The surface covered by this nanobody, on a probable pectate lyase F from Oomycota, was made up of several loops and parts of the neighboring strands. It was largely polar, with acidic and basic side chains interspersed among a few nonpolar ones.

Target sequence: MVKSFSVAALVATAALALSSQVDAAAMPTGAWPASKGLVQLVAPQVVKAGTTFDGGMKTYELKNVKCQGQKESSKNTMVFLVEPGATLKNVIIGKNQMEGVHCEKHGCTIENVWWTDVCEDALSIKGGSASSVSKVIGGGARYADDKVVQHNGPGTVSIDGFYAEDFGKLYRSCGTCGNVKRKVTVSNVYAVNPKVSLVTVNKNFGDEAKLTNVKVKSSKSKVKVCAWSQGVAKGQGEPKELGDGPSGTLCQYSTSSVKVTK

Starting nanobody: EVQLLESGGGLVQPGGSLRLSCAASGFEFSEIKMYWVRQAPGKGPEWVSTIRRRAEYGYYADSVKGRFTISRDNSKNTLYLQMNSLRAEDTAVYYCAKQDPWSAHLVFRYRGQGTLVTVSS

All structures and binding effects described here came from computation, and none from experiment. Residues are numbered sequentially along each chain, without an antibody numbering scheme. Each mutant was made from, and compared with, the best design up to that point, called the parent sequence. Every swap was in the binder.

## Mutant 1: T50S and R52N

Two CDR2 swaps, T50S and R52N, were made together. T50 had only grazed target Q70, whereas R52 had formed salt bridges with target D117 and D145 and hydrogen bonds to the backbone of V118 and Y143. The mutant was predicted to bind far worse and was dropped. It could not be placed reliably on the target. Asparagine lacks the reach and charge of arginine, a likely cause, although the two swaps were not separated.

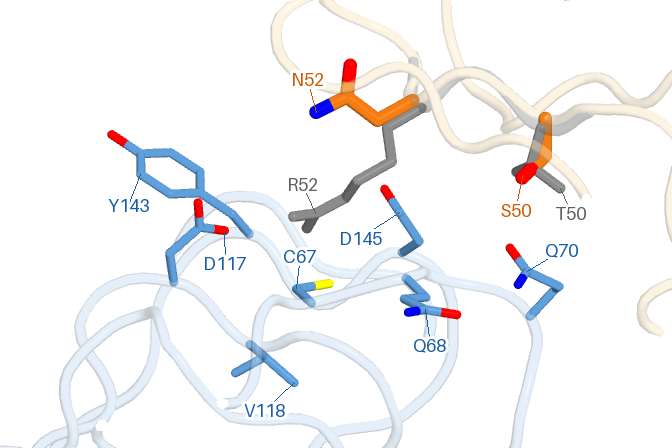
R52N and T50S overlaid on the parent's pose near target Q70, D117 and D145, with old side chains gray, new ones orange and target residues blue. Here and below, any dashes link polar atoms that lie close in one sampled model; the discussion ignores those that don't recur across predictions.

## Mutant 2: R54Y

R54Y replaced a CDR2 arginine that had rested against target Y143. The swap was computed to be strongly unfavorable, so R54 stayed. No dependable binding geometry emerged. Perhaps a rigid, neutral ring suited this spot less well than a flexible cation, given the target aspartates nearby.

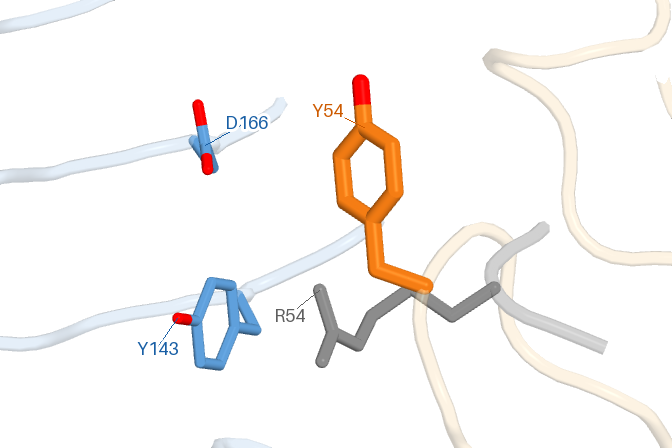
R54Y beside target Y143 and D166.

## Mutant 3: A104D

In CDR3, A104D put a carboxylate where a methyl group had touched target T176. The modelled interface improved, and this mutant became the parent sequence. D104 formed a salt bridge with target K147 and a hydrogen bond to T176. These polar bonds, impossible for an alanine side chain, apparently outweighed the packing lost between binder H105 and target T176 and between binder L106 and target Q70.

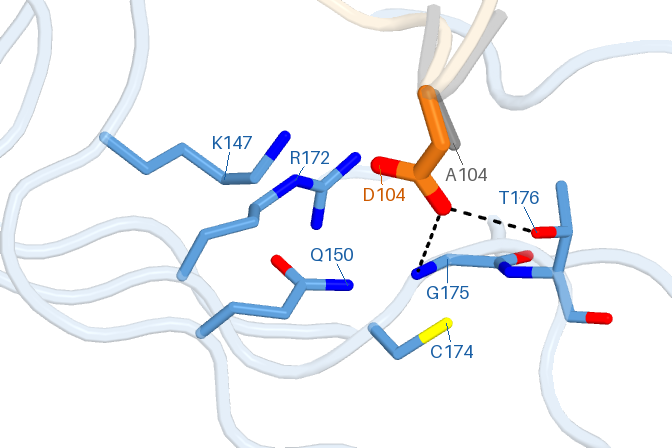
A104D among target K147, Q150, R172 and T176.

## Mutant 4: R52W

R52W exchanged only the arginine that bridged target D117 and D145 and bonded to the adjacent backbone. Predicted binding fell sharply, and the parent sequence was retained. The model found no convincing arrangement for the complex. Tryptophan is large but uncharged, which suggested that this site needed the charge and hydrogen-bond donors of arginine more than its bulk.

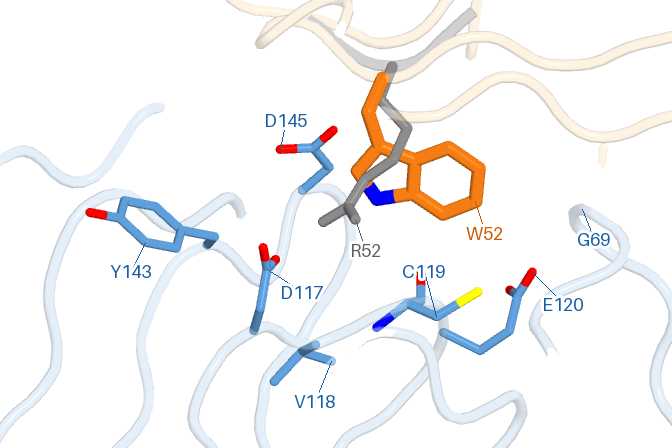
R52W with target D117, V118, Y143 and D145.

## Mutant 5: D104S

D104S shortened the side chain that had bonded to target K147 and T176. This mutant was inferior by the score, and D104 remained. Serine made only glancing contact with target D146, K147, Q150 and T176, while binder R53 lost hydrogen bonds to the target backbone. Although polar, serine was probably too short to engage the surrounding groups.

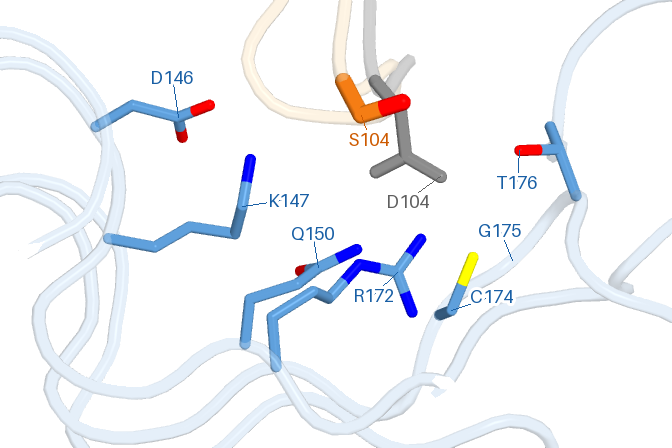
D104S amid target D146, K147, Q150 and T176.

## Mutant 6: R53V

R53V placed a small, branched side chain in CDR2. The arginine had made salt bridges with target D145 and D166 and hydrogen bonds to the backbone of both and of A144. The mutant was predicted to bind better and was carried forward.

V53 lay against target D145 and hydrogen-bonded to it through its own backbone. Elsewhere, binder E56 no longer sat close to the like-charged target D117, although binder E31 lost its salt bridge with target K195. Relief of that repulsion may have helped. Ordering and desolvating an arginine is also costly, so its bonds may have been worth less than they appeared.

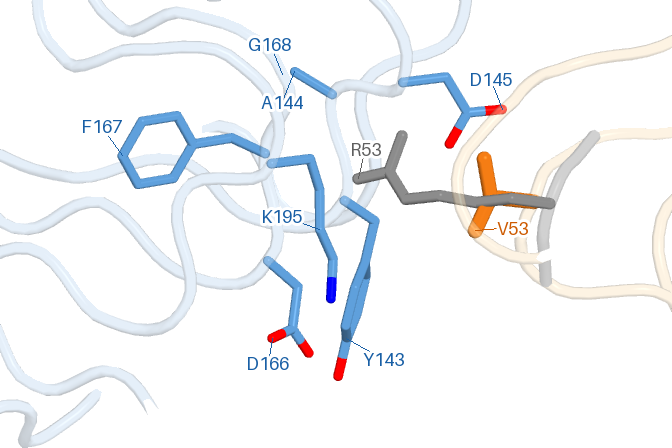
R53V near target A144, D145 and D166.

## Mutant 7: K33Y and S103Y

K33Y in CDR1 was combined with S103Y in CDR3. K33 had brushed target D145, and S103 had hydrogen-bonded to target E238. The pair was expected to hurt binding severely and was discarded. With no trustworthy model of the complex, the cause remained uncertain: either tyrosine, or both, might have crowded the interface.

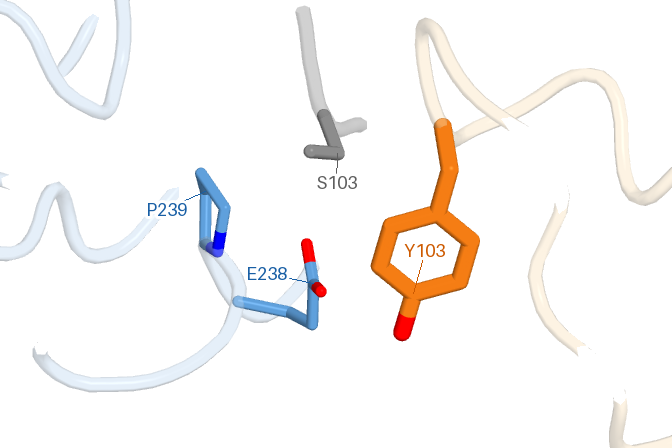
S103Y next to target E238 and P239.

## Mutant 8: S103Q

S103Q, made alone, lengthened the residue that bonded to target E238. The modelled interface deteriorated, so serine was kept. Glutamine leaned on E238 without forming the hydrogen bond, and the binder's neighboring W102 traded packing against target P239 for a hydrogen bond to E241. The short hydroxyl side chain seemed better matched to the distance.

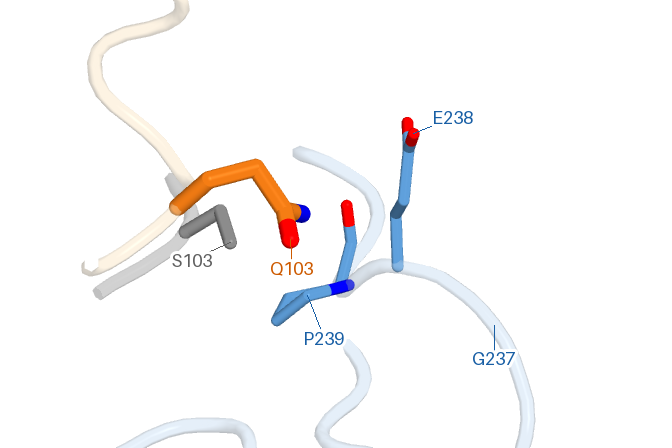
S103Q alongside target G237, E238 and P239.

## Mutant 9: E31D and I32Y

E31D and I32Y altered adjacent CDR1 positions. E31 had lain against target K195 and formed a salt bridge with K220, while I32 had no persistent target contact. This mutant was far superior by the score and became the parent sequence.

D31 formed salt bridges with both lysines, and Y32 lightly touched target K195 and V196. In CDR3, D104 lost its salt bridge with target K147 but gained contact with C174 and hydrogen bonds to the backbone of G175 and T176. Better charge pairing and a resettled CDR3 could both have contributed, and neither swap could be credited alone.

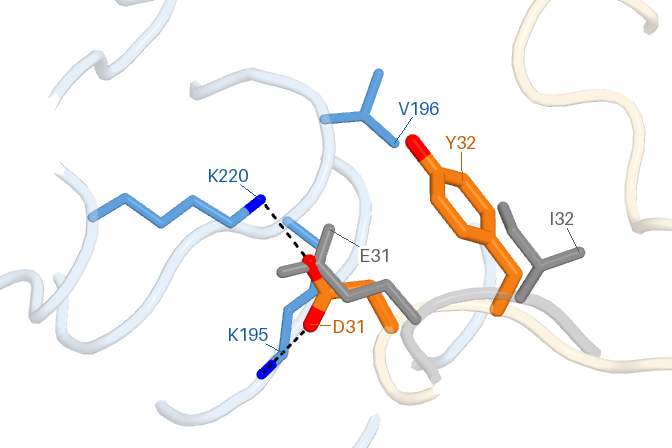
E31D and I32Y facing target K195, V196 and K220.

## Mutant 10: Q99R

Q99R added a positive charge in CDR3, where glutamine had hydrogen-bonded to the backbone of target D145. The change was computed to be highly unfavorable and was not adopted. R99 formed a salt bridge with target D146 but also approached the positive K147, and binder R109 lost its hydrogen bond to the backbone of target P239. Repulsion and the lost backbone bonds probably cost more than the new ion pair returned.

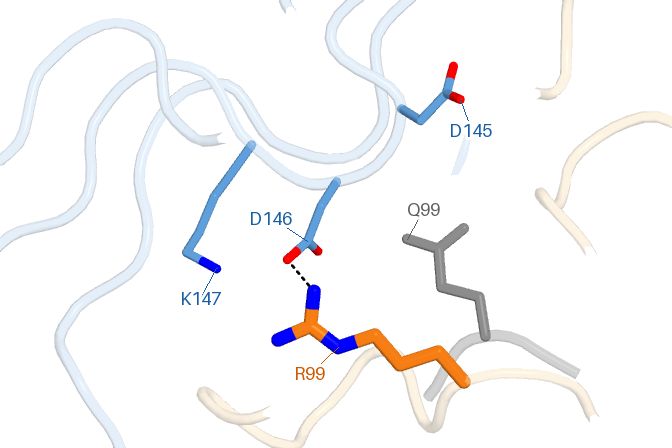
Q99R with target D145, D146 and K147.

## Mutant 11: Y59L and W102H

Y59L and W102H made two aromatic positions smaller. Y59 in CDR2 had covered target C67, Q68 and G69, while W102 in CDR3 had spread across T200, A227, P239 and E241. Binding was predicted to be worse, and both original residues stayed. L59 no longer reached target C67. H102 kept a backbone hydrogen bond to target R172 and bonded to E241, but packed against E241 alone. Reduced surface coverage at either position could have explained the decline.

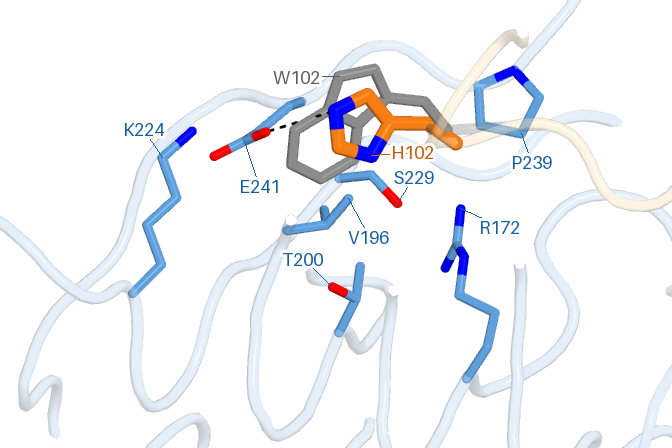
W102H near target R172, T200, P239 and E241.

## Mutant 12: Y32F

Y32F removed the hydroxyl from a ring that had skimmed target K195 and V196. Predicted binding was essentially unchanged, and the parent sequence kept tyrosine. F32 settled against V196. The hydroxyl therefore appeared dispensable.

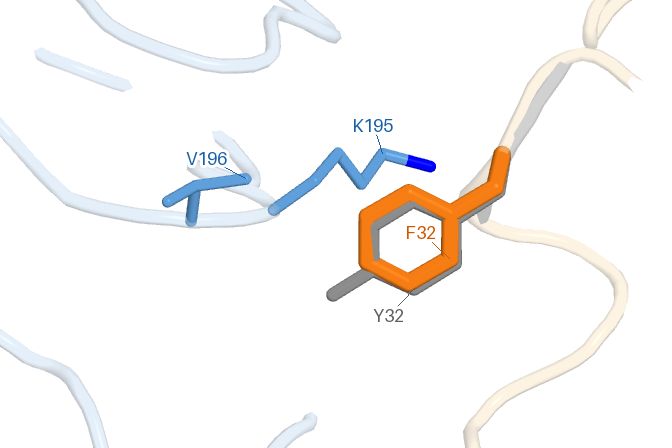
Y32F beside target K195 and V196.

## Mutant 13: D104Q

D104Q replaced the carboxylate with a neutral amide. In this parent sequence, D104 had a salt bridge with target R172, contact with C174, and hydrogen bonds to Q150, T176 and the backbone of G175 and T176. The swap was computed to be about neutral, so D104 was retained. Q104 hydrogen-bonded to target Q150, R172 and the G175 backbone, and nestled against C174, G175 and T176. Taken with the alanine and serine results, this suggested that reach and hydrogen bonding mattered more here than charge.

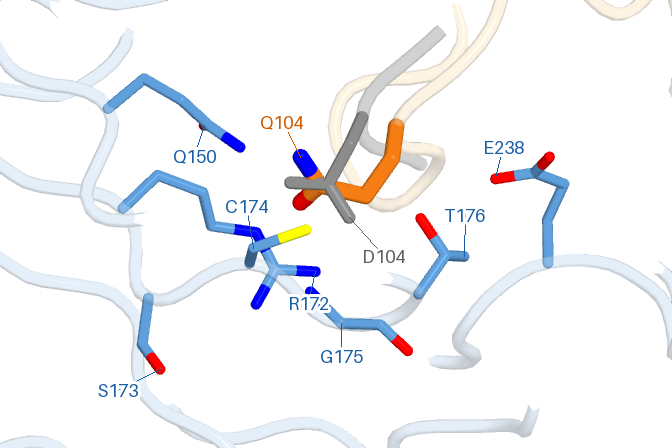
D104Q among target Q150, R172, C174, G175 and T176.

## Mutant 14: W102S

W102S removed the indole ring that lay across target T200, A227, P239 and E241. The swap was expected to hurt binding and was set aside. S102 kept the backbone hydrogen bond to target R172 and the contact with P239, and it bonded to the E241 backbone. However, it no longer covered T200 or A227, and binder H105 lost its packing against target T176. A new hydrogen bond apparently could not replace the broad face of tryptophan.

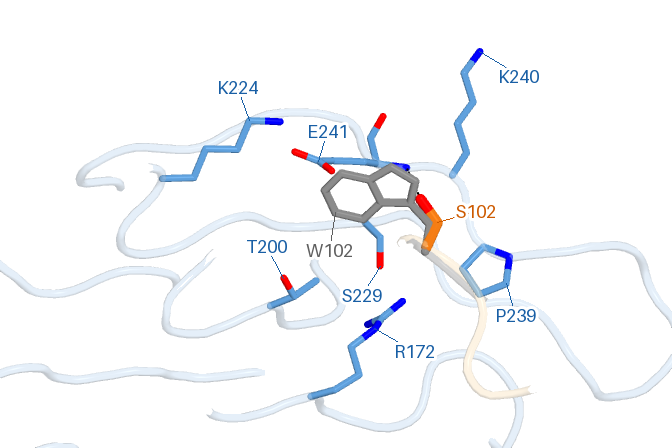
W102S with target R172, T200, P239 and E241.

## The resulting design

The best design overall was mutant 9, which carried E31D, I32Y, R53V and A104D. It was predicted to bind far better than the starting nanobody, and its interface was modelled with confidence.

Final sequence: EVQLLESGGGLVQPGGSLRLSCAASGFEFSDYKMYWVRQAPGKGPEWVSTIRVRAEYGYYADSVKGRFTISRDNSKNTLYLQMNSLRAEDTAVYYCAKQDPWSDHLVFRYRGQGTLVTVSS

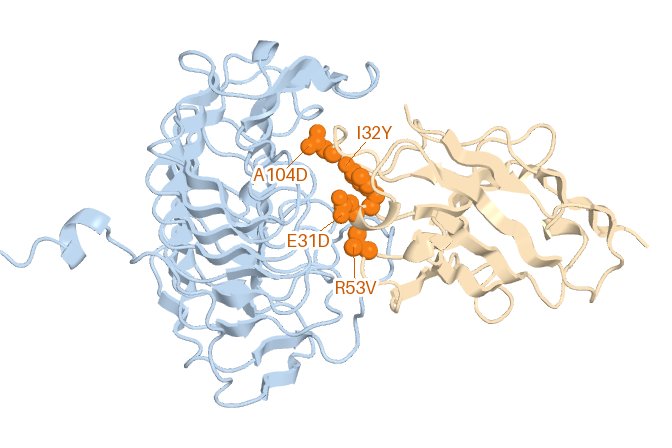
The whole final complex, with the target pale blue, the binder pale orange and the side chains that differ from the start as orange spheres.

In CDR2, the predictions favored arginine at position 52 to join target D117 and D145, arginine at 54 against target Y143 and D117, and a compact valine between them. In CDR1, they favored aspartate at 31, pairing with target K195 and K220, in combination with tyrosine or phenylalanine at 32.

In CDR3, they favored glutamine at 99 for the target D145 backbone, a broad tryptophan at 102 over target T200 and A227, and a small serine at 103 for target E238. Position 104 was best served by aspartate or glutamine, polar side chains long enough to reach the groups around target Q150, R172 and T176.

The predictions argued against aromatic replacements for binder R52 or R54, arginine at 99 beside target K147, a longer side chain at 103, and serine at 102 or 104. T50, K33 and Y59 were changed only in unfavorable pairs, so keeping them was the cautious choice, though their individual importance remained unresolved.